# Mutations at an antibody interface with an ArsR family regulator

The target is an ArsR family transcriptional regulator from Archaeoglobi.

Target sequence: MSKWEEFSHSIDSSREYHERYHRALNNPKRREILKLLASGLSEDEIIRKLGLSRAEFDYHIQILIQGFCLERKDGRLVLTKEGNIINYL

Starting antibody Fv: VH: EVQLQQSGAELVKPGASVKLSCTASGFSFIGSQFHWVKQRPEQGLEWIGRIIPEYGSTKYDPKFQGKATITADTSSNTAYLQLSSLTSEDTAVYYCARGDNLEYWGQGTTLTVSS VL: DIVLTQSQKFMSTSVGDRVSVTCKASQNVYDELAWYQQKPGQSPKALIYSADTRQSGVPDRFTGSGSGTDFTLTISNVQSEDLAEYFCQQNVIDPLTFGGGTKLEIK

Co-folded model of the target and the binder:
């Protein structure tokens, strides 16, 4: 069961989920991070490609995790089903 | 093209309430946020709050808690701002804005609170 | 609340010039900073979001830069239609807050 599925069992949790998800996707750099991760780029490659500082990257990763788009497993970023929304459409 | 049409100017007395509206037209807007922003003549912009109409989820600046109530009607693509217990401090132009990044703005509604 | 300070309330320039509008945040806003243009008698229009990303349809003579607490909107080759007030806005923490604005006059 995904963290999203566990989190969204109540009406208050459902509203919180949608707000976190909207925030996760409201910045073009966060959307690009998701696309680049889906394409197999490493964290260092993404930082260089987007011209981010480490602090900015870590901030955006935190927002993406809070928005259920990414997880850390054994120190590695893993794209969730929710984060692999390729169309953003 | 997305357009935001706001309700007309209001002249009201102190102590009254008013309900302003903002209707989106054009192509569909799904999953987007509506925001309300206050602008006074010689002051900057103040964010009042937002709503995600599909879920009824709202957030407010604490300064507007108890003053402002934001609602939406998804069937008519309309967001509303209700202001209660009006005072002269509420005299302003009120804008609705649409999009997670406030991409689209309505034309504004002038509210004048005068005895 | 995050306070955004635009230290220059008024600026005057000429067509063809390069002008920079500054915005300073009271705390780290990373790259979550937007710029809006409001021409006289009009509603605000989105110009820049995420510090440096232009909205669709915005001419490339408008450039956003900066991160953290110090941000700049630069207008190259200023045109007469750029007469407006310019506002910064942060989207890191609710409530969303705006800078006090900078009025750009064209001579």
């Amino acid at each position: 069961m995904s963290k999203w599925e566990e989190f969204s069992h109540s009406i208050d949790s459902s509203r919180e989920y949608h707000e976190r998800y909207h925030r996760a996707l409201n910045n073009p750099k966060r959307r690009e991070i998701l696309k680049l991760l889906a394409s197999g780029l490493s964290e260092d490659e993404i930082i260089r490609k987007l011209g981010l500082s480490r602090a900015e990257f870590d901030y955006h990763i935190q927002i993406l995790i809070q928005g259920f788009c990414l997880e850390r497993k054994d120190g590695r970023l893993v794209l969730t089903k929710e984060g692999n929304i390729i169309n953003y459409l | 093209e997305v357009q935001l049409q706001q309700s007309g100017a209001e002249l009201v007395k102190p102590g009254a309430s008013v309900k302003l509206s903002c209707t989106a037209s054009g192509f569909s807007f799904i999953g987007s946020q509506f925001h309300w922003v206050k602008q006074r003549p010689e002051q900057g912009l103040e964010w009042i709050g937002r709503i995600i109409p599909e879920y009824g989820s709202t957030k407010y600046d604490p300064k507007f808690q108890g003053k402002a109530t934001i609602t939406a009607d998804t069937s008519s693509n309309t967001a509303y701002l209700q202001l209660s217990s009006l005072t002269s401090e509420d005299t302003a132009v009120y804008y609705c804005a649409r999009g997670d990044n406030l991409e689209y703005w309505g034309q504004g509604t002038t509210l004048t609170v005068s005895s | 609340d995050i306070v955004l300070t635009q230290s220059q309330k008024f600026m005057s320039t000429s067509v063809g010039d390069r002008v920079s509008v500054t915005c300073k945040a009271s705390q780290n806003v990373y790259d979550e900073l937007a710029w809006y243009q409001q021409k006289p008698g009009q509603s605000p229009k989105a110009l820049i979001y995420s510090a440096d990303t232009r909205q669709s349809g915005v001419p490339d003579r408008f450039t956003g830069s900066g991160s953290g607490t110090d941000f700049t909107l630069t207008i190259s080759n200023v045109q007469s239609e750029d007469l407006a007030e310019y506002f910064c806005q942060q989207n890191v923490i609710d409530p969303l807050t705006f800078g006090g604005g900078t009025k750009l006059e064209i001579k």

All structures and outcomes below come from a predictive model, and none has been tested experimentally.

## The loops facing N27 and its flanking helices

The first mutant, L:Y30F+L:S50L, is less likely to bind than the starting design, by the model. (H: and L: mark the antibody's heavy and light chains, each numbered sequentially; unprefixed residues are the target's.) Originally, L:Y30 in CDR-L1 lies against Y59, while L:S50 in CDR-L2 hydrogen-bonds to N27 and rests on P28. Each mutation removes a hydroxyl, and the mutant cannot be placed reliably. The bond to N27, which leucine's side chain cannot make, is a plausible loss. The starting design remains the running best.

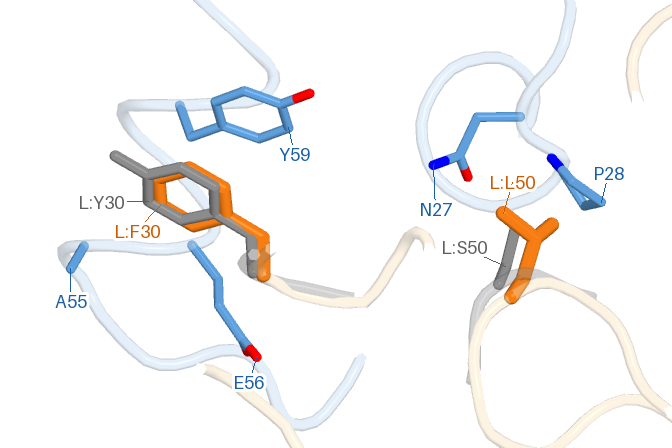
L:Y30F and L:S50L near N27, P28 and Y59, with old side chains in gray, new ones in orange and target residues in blue. These views use one predicted model apiece and draw its polar contacts as dashes; the text goes by what most predictions agree on, which may be fewer bonds.

H:S57P+L:D31K is predicted to be severely damaging and yields no dependable complex. H:S57 in CDR-H2 ordinarily contacts R15 and hydrogen-bonds to E19; L:D31 forms a salt bridge with K29 and hydrogen bonds with N27 and H60. Lysine would face K29 with a like charge, and proline may distort its loop.

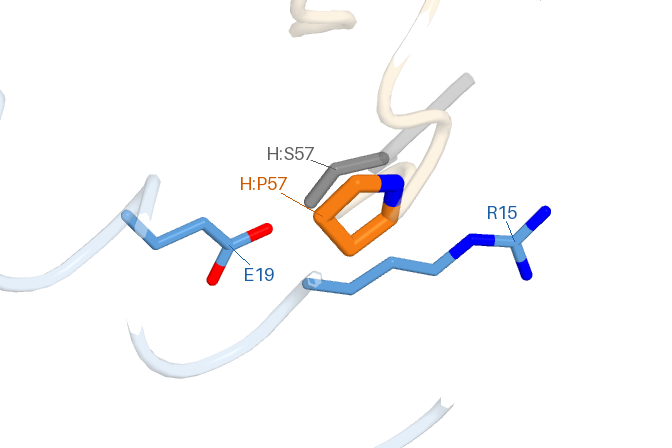
H:S57P beside R15 and E19, overlaid on the earlier pose.

L:E32T+L:D52Y is expected to reduce affinity sharply. In the running best, L:E32 pairs with R23 and R30, hydrogen-bonds to N27 and Y59, and lies against the Y59 ring, while L:D52 pairs with K29. The mutant's binding geometry is uncertain, but removing these carboxylates probably leaves a basic patch without its partners.

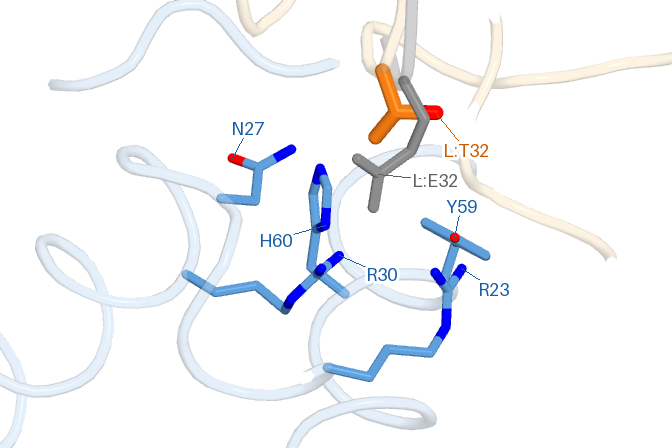
L:E32T among R23, N27, R30 and Y59, overlaid on the earlier pose.

By the model, H:I52V+L:E32K is far less likely to bind, and no clear arrangement emerges. Valine shortens the CDR-H2 side chain that covers E19 and H22. Lysine puts a positive charge where glutamate met R23 and R30, which seems the larger disturbance, although the mutations are not separated.

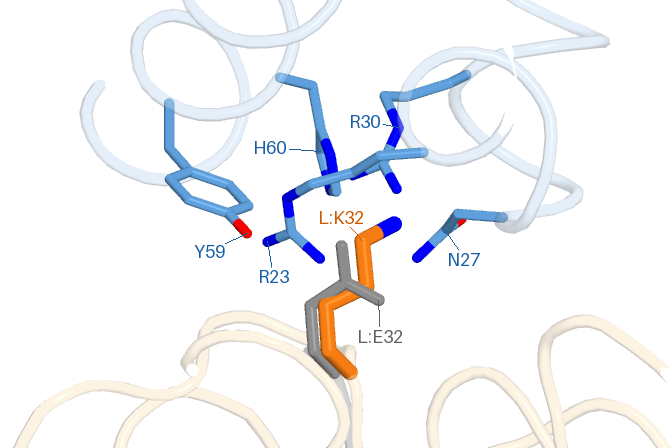
L:E32K with R23, R30 and Y59, superimposed on the earlier pose.

H:D100N+L:S50R is predicted to diminish binding greatly. H:D100 in CDR-H3 hydrogen-bonds to H22 and contacts N26; asparagine keeps its shape but not its charge. Arginine replaces the small serine at N27 and P28 with a long cation close to K29. Crowding or repulsion could be responsible, though there is no trustworthy pose to check.

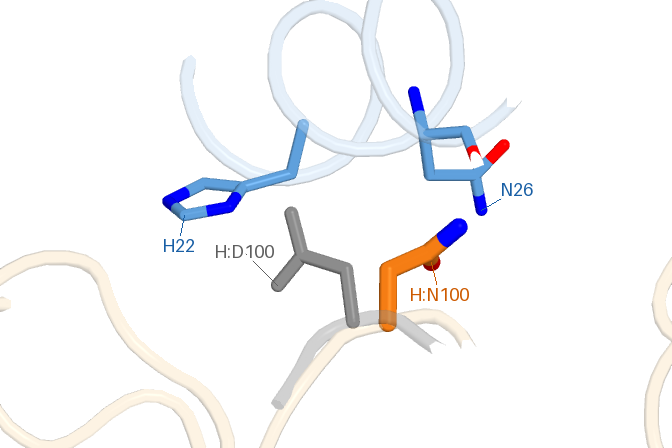
H:D100N near H22 and N26, overlaid on the earlier pose.

## The R15–E19 surface and the Y59 ring

H:R50Q+H:S57G is expected to enhance affinity and becomes the running best. In CDR-H2, H:R50 has no consistent target contact, whereas the new glutamine hydrogen-bonds to E19. Glycine gives up the serine's bond to E19 and only grazes R15. H:Y55 gains packing on S14, while H:I52 loses it on H22, H:K59 on E19 and H:D100 on N26. The loop may settle differently against the helix, but neither mutation can be credited alone.

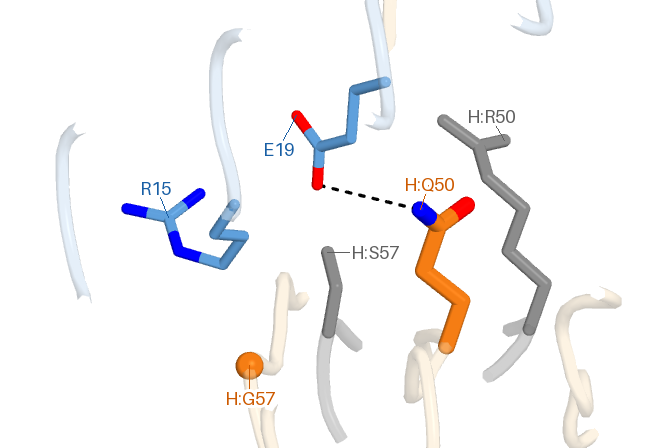
H:R50Q and H:S57G opposite R15 and E19.

Against this new running best, H:G57W+L:E32D is predicted to be highly damaging, with no convincing placement on the target. Tryptophan adds bulk where glycine just brushes R15. Aspartate retains the charge of L:E32 but is a methylene shorter, so it may fall short of R30, N27 and Y59.

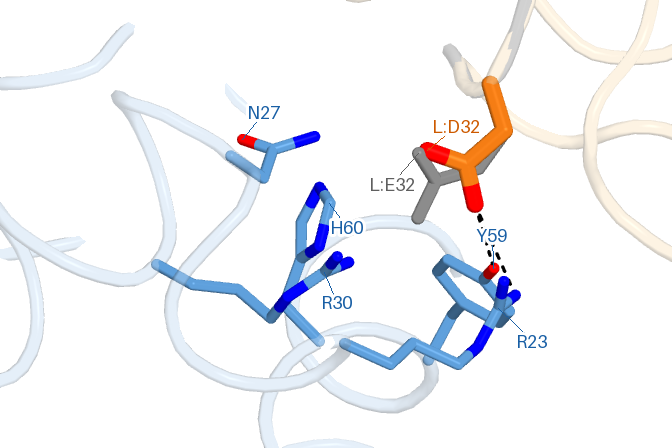
L:E32D among R23, N27, R30 and Y59.

H:S32G+L:V92F is predicted to boost binding, and both mutations are carried forward. In CDR-L3, phenylalanine keeps the valine's backbone hydrogen bond to R23 and adds packing on Y59, an aromatic pairing that may explain the gain. In CDR-H1, glycine lightly touches H18, where serine had no lasting contact. L:S50 also gains packing on P28 and a backbone hydrogen bond to K29, while L:E32 loses its bond to N27.

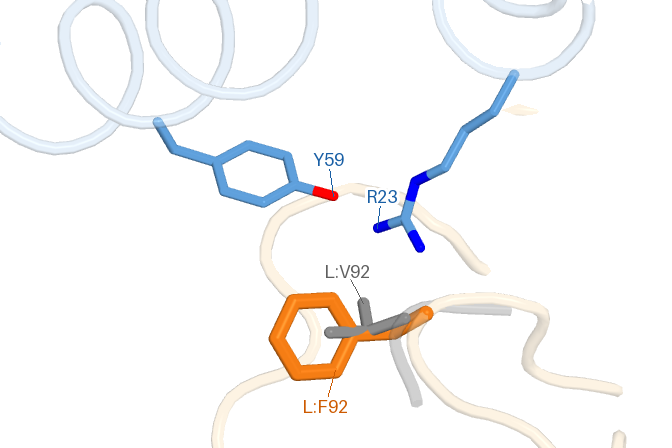
L:V92F with R23 and Y59.

## CDR-H2 along the S14–E19 helix

H:Y55E+L:T53Y is expected to reduce affinity substantially relative to the updated running best. H:Y55 lies across S14 and H18; glutamate keeps the H18 contact and makes a backbone hydrogen bond to R15, but leaves S14. The tyrosine in CDR-L2 extends the threonine's contact with P28 to K29. Meanwhile H:I52 loses its packing on H18 and E19, suggesting a looser heavy-chain fit.

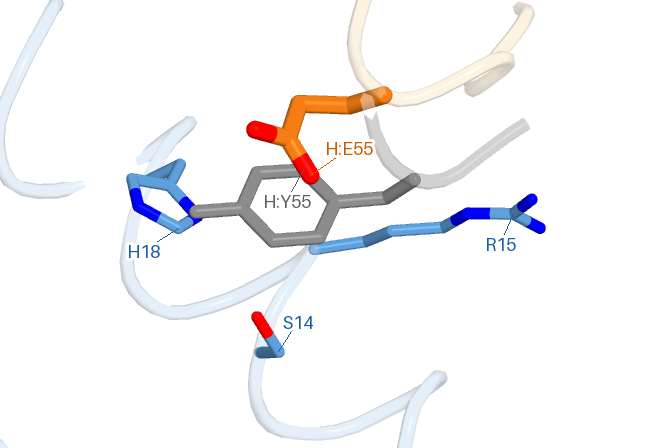
H:Y55E beside S14, R15 and H18.

The model makes H:Y55E+L:D52N less likely to bind. Here the glutamate hydrogen-bonds to S14 and H18 and still packs on H18, while asparagine turns the salt bridge with K29 into a neutral hydrogen bond. Small gains elsewhere, including the bond from L:E32 to N27, apparently do not compensate for the lost ring and charge pair.

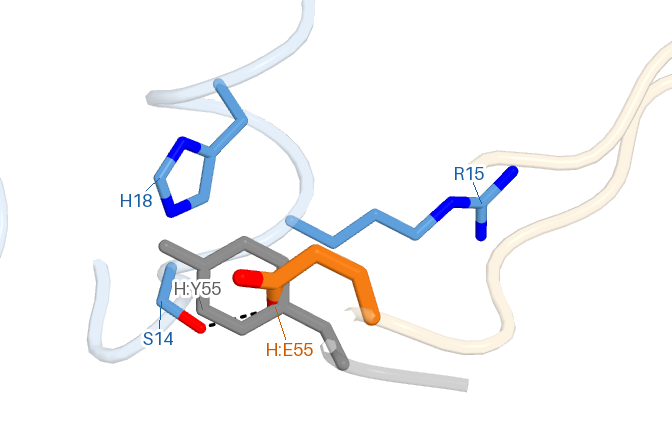
H:Y55E with S14, R15 and H18.

H:E54G+H:Y55E is predicted to diminish binding. H:54 has no steady target contact as either residue, and the glutamate at H:55 now only skims R15. H:I52 leaves H18, and H:K59 loses its salt bridge with E19. The decline of all three H:Y55E mutants suggests that the ring helps seat this loop.

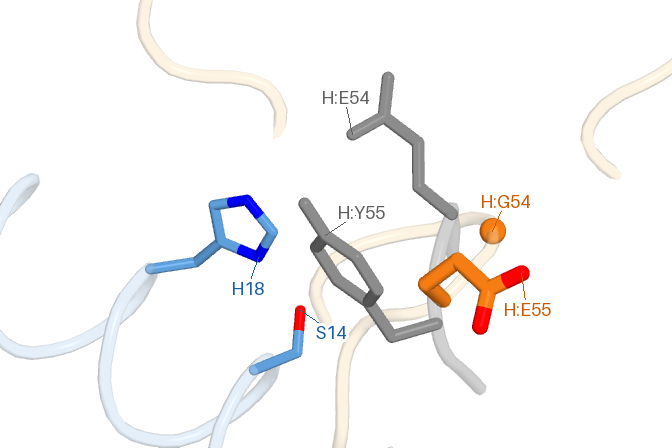
H:E54G and H:Y55E near S14 and H18.

H:G32S+H:G57T is predicted to be damaging. Restoring serine removes the slight contact with H18, and threonine packs on R15 where glycine scarcely reaches it. H:D100 regains N26, but H:I52 loses H18. One or both glycines may permit a closer approach to the helix.

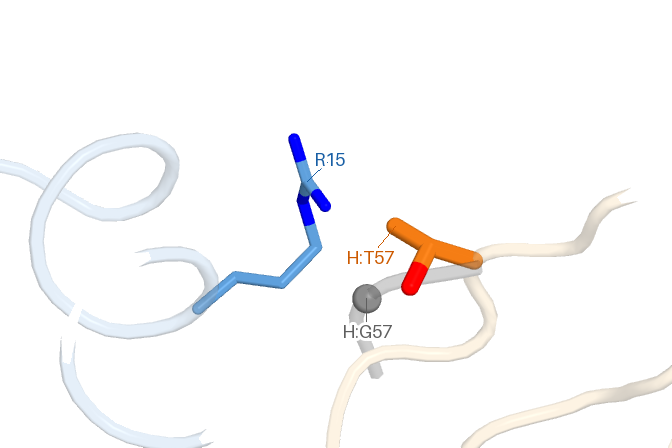
H:G57T next to R15.

## The R23–H60 region and the surroundings of E19

L:D31E+L:N91A is expected to lower affinity markedly. Glutamate keeps the aspartate's hydrogen bond to H60 but loses N27 and the K29 salt bridge, and the L:S50 backbone also releases K29. In CDR-L3, L:N91 only grazes R23 and N26, and alanine keeps a faint contact with R23. The longer acid appears to fit this site poorly despite its unchanged charge.

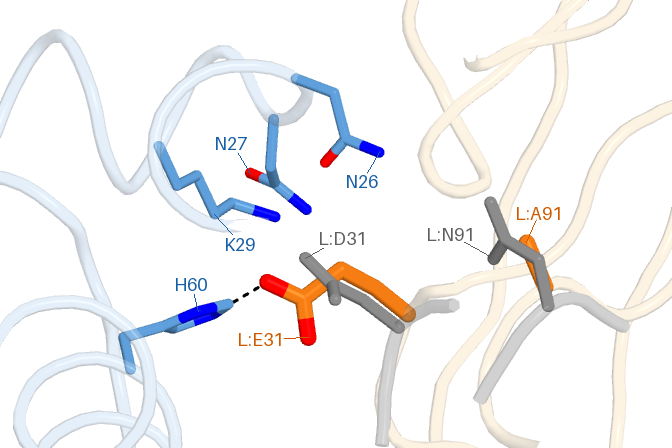
L:D31E and L:N91A with N26, N27, K29 and H60.

By the model, H:G57F+L:N91L is much less likely to bind. Phenylalanine packs on S14 and R15, but H:Y55 loses S14 and H:I52 loses E19, so the new ring may displace its neighbors. Leucine forfeits the asparagine's marginal contacts with R23 and N26.

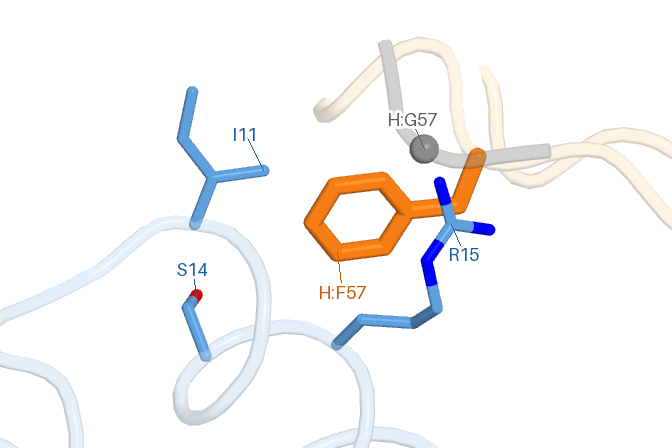
H:G57F near I11, S14 and R15.

H:Q50W+H:Y55R is predicted to diminish binding steeply. Tryptophan packs on E19, which the glutamine barely reaches in the running best. Arginine abandons S14 and H18 for packing and a backbone hydrogen bond with R15, bringing positive side chains together. L:D94 also comes close to the like-charged E19. Repulsion and the missing tyrosine ring may both contribute.

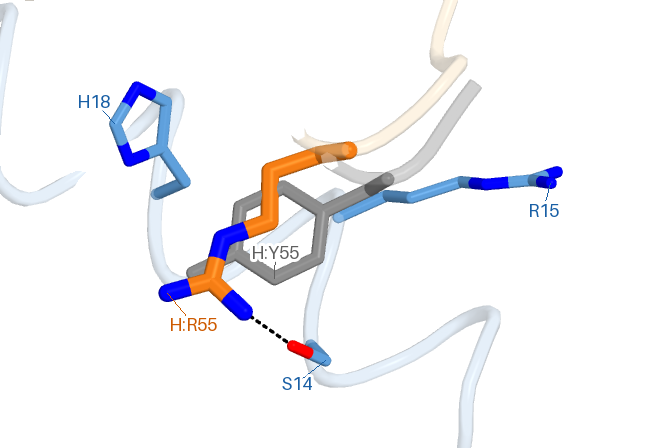
H:Y55R beside S14, R15 and H18.

A large drop in affinity is expected for L:D31E+L:F92L, which the model cannot position with confidence. Leucine replaces the ring that lies on Y59, and glutamate again lengthens the acid serving N27, K29 and H60. Both L:D31E mutants fare badly, consistent with a preference for aspartate.

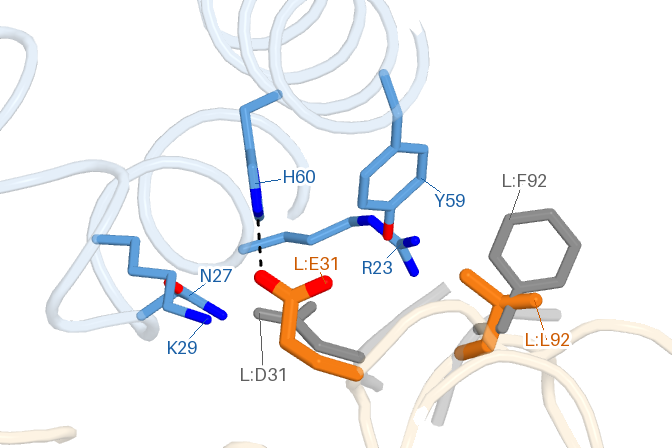
L:D31E and L:F92L with R23, N27, K29, Y59 and H60.

H:K59F+L:E32V is predicted to be strongly damaging and has no reliable pose. Hydrophobic side chains replace the salt-bridge partners of E19 and R30, respectively, and valine cannot keep the glutamate's hydrogen bond to Y59. Those target charges would presumably go unpaired.

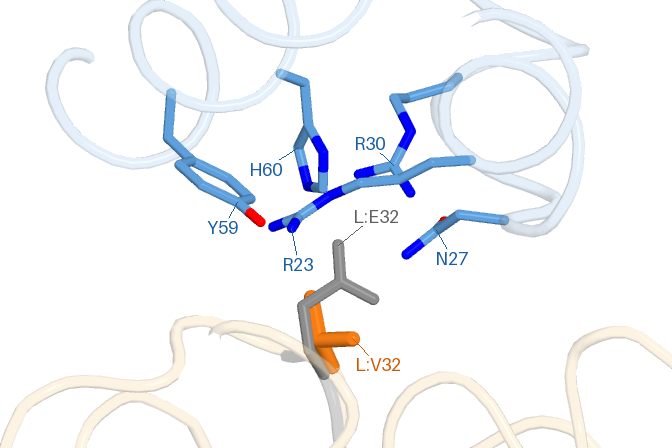
L:E32V among R23, R30 and Y59, overlaid on the earlier pose.

H:Q33F+L:F92G is expected to reduce affinity. In CDR-H1, phenylalanine packs on E19 and H22, where glutamine has no steady contact. Glycine preserves the backbone bond to R23 but loses the packing on Y59. H:Y55 trades S14 for hydrogen bonds to R15 and H18, and L:E32 regains N27 as the L:S50 backbone loses K29. The result fits a useful role for the L:F92 ring, without isolating it.

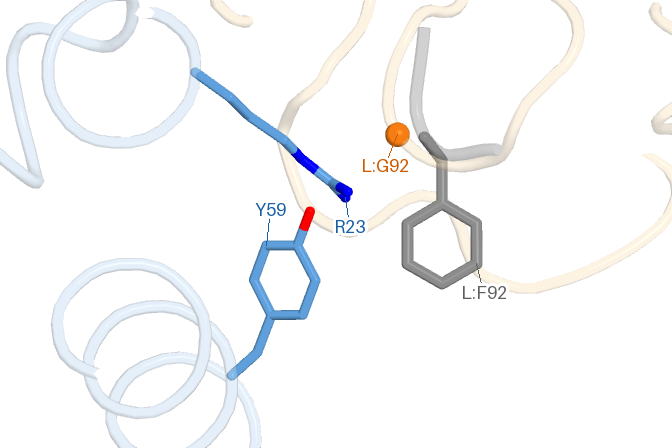
L:F92G with R23 and Y59.

## The interface as a whole

The overall best design carries H:S32G+H:R50Q+H:S57G+L:V92F. By the model, it is far more likely to bind than the starting design, although its interface is predicted with only moderate confidence.

Final antibody Fv: VH: EVQLQQSGAELVKPGASVKLSCTASGFSFIGGQFHWVKQRPEQGLEWIGQIIPEYGGTKYDPKFQGKATITADTSSNTAYLQLSSLTSEDTAVYYCARGDNLEYWGQGTTLTVSS VL: DIVLTQSQKFMSTSVGDRVSVTCKASQNVYDELAWYQQKPGQSPKALIYSADTRQSGVPDRFTGSGSGTDFTLTISNVQSEDLAEYFCQQNFIDPLTFGGGTKLEIK

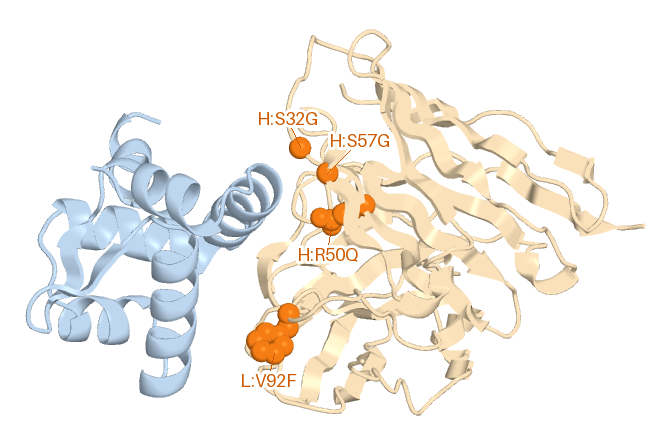
The final complex, with the target in pale blue, the antibody in pale orange and side chains that differ from the start as orange spheres.

Because every mutant changes two positions, individual preferences remain inferences. On the light chain, the predictions favor acids of the right length facing the target's basic patch: aspartate at L:31 for N27, K29 and H60, glutamate at L:32 for R30 and Y59, and aspartate at L:52 for K29. They also favor a small polar residue at L:50 beside N27 and P28, and aromatic rings at L:30 and L:92 against Y59. L:Y49 and L:T53 cover P28, and L:S67 hydrogen-bonds to E56.

On the heavy chain, the favored arrangement has tyrosine at H:55 across S14 and H18, isoleucine at H:52 on H18 and E19, and lysine at H:59 paired with E19. Glycines at H:32 and H:57 and glutamine at H:50 accompany these, while H:D100 and H:N101 hydrogen-bond to H22 and the N26 backbone.

The predictions argue against removing, reversing or resizing the light-chain acids, placing a charge at H:55, and adding bulk at H:57, L:50 or L:91. Extra contacts are not sufficient in themselves: several mutants gain them while established ones loosen, and are predicted to bind less well.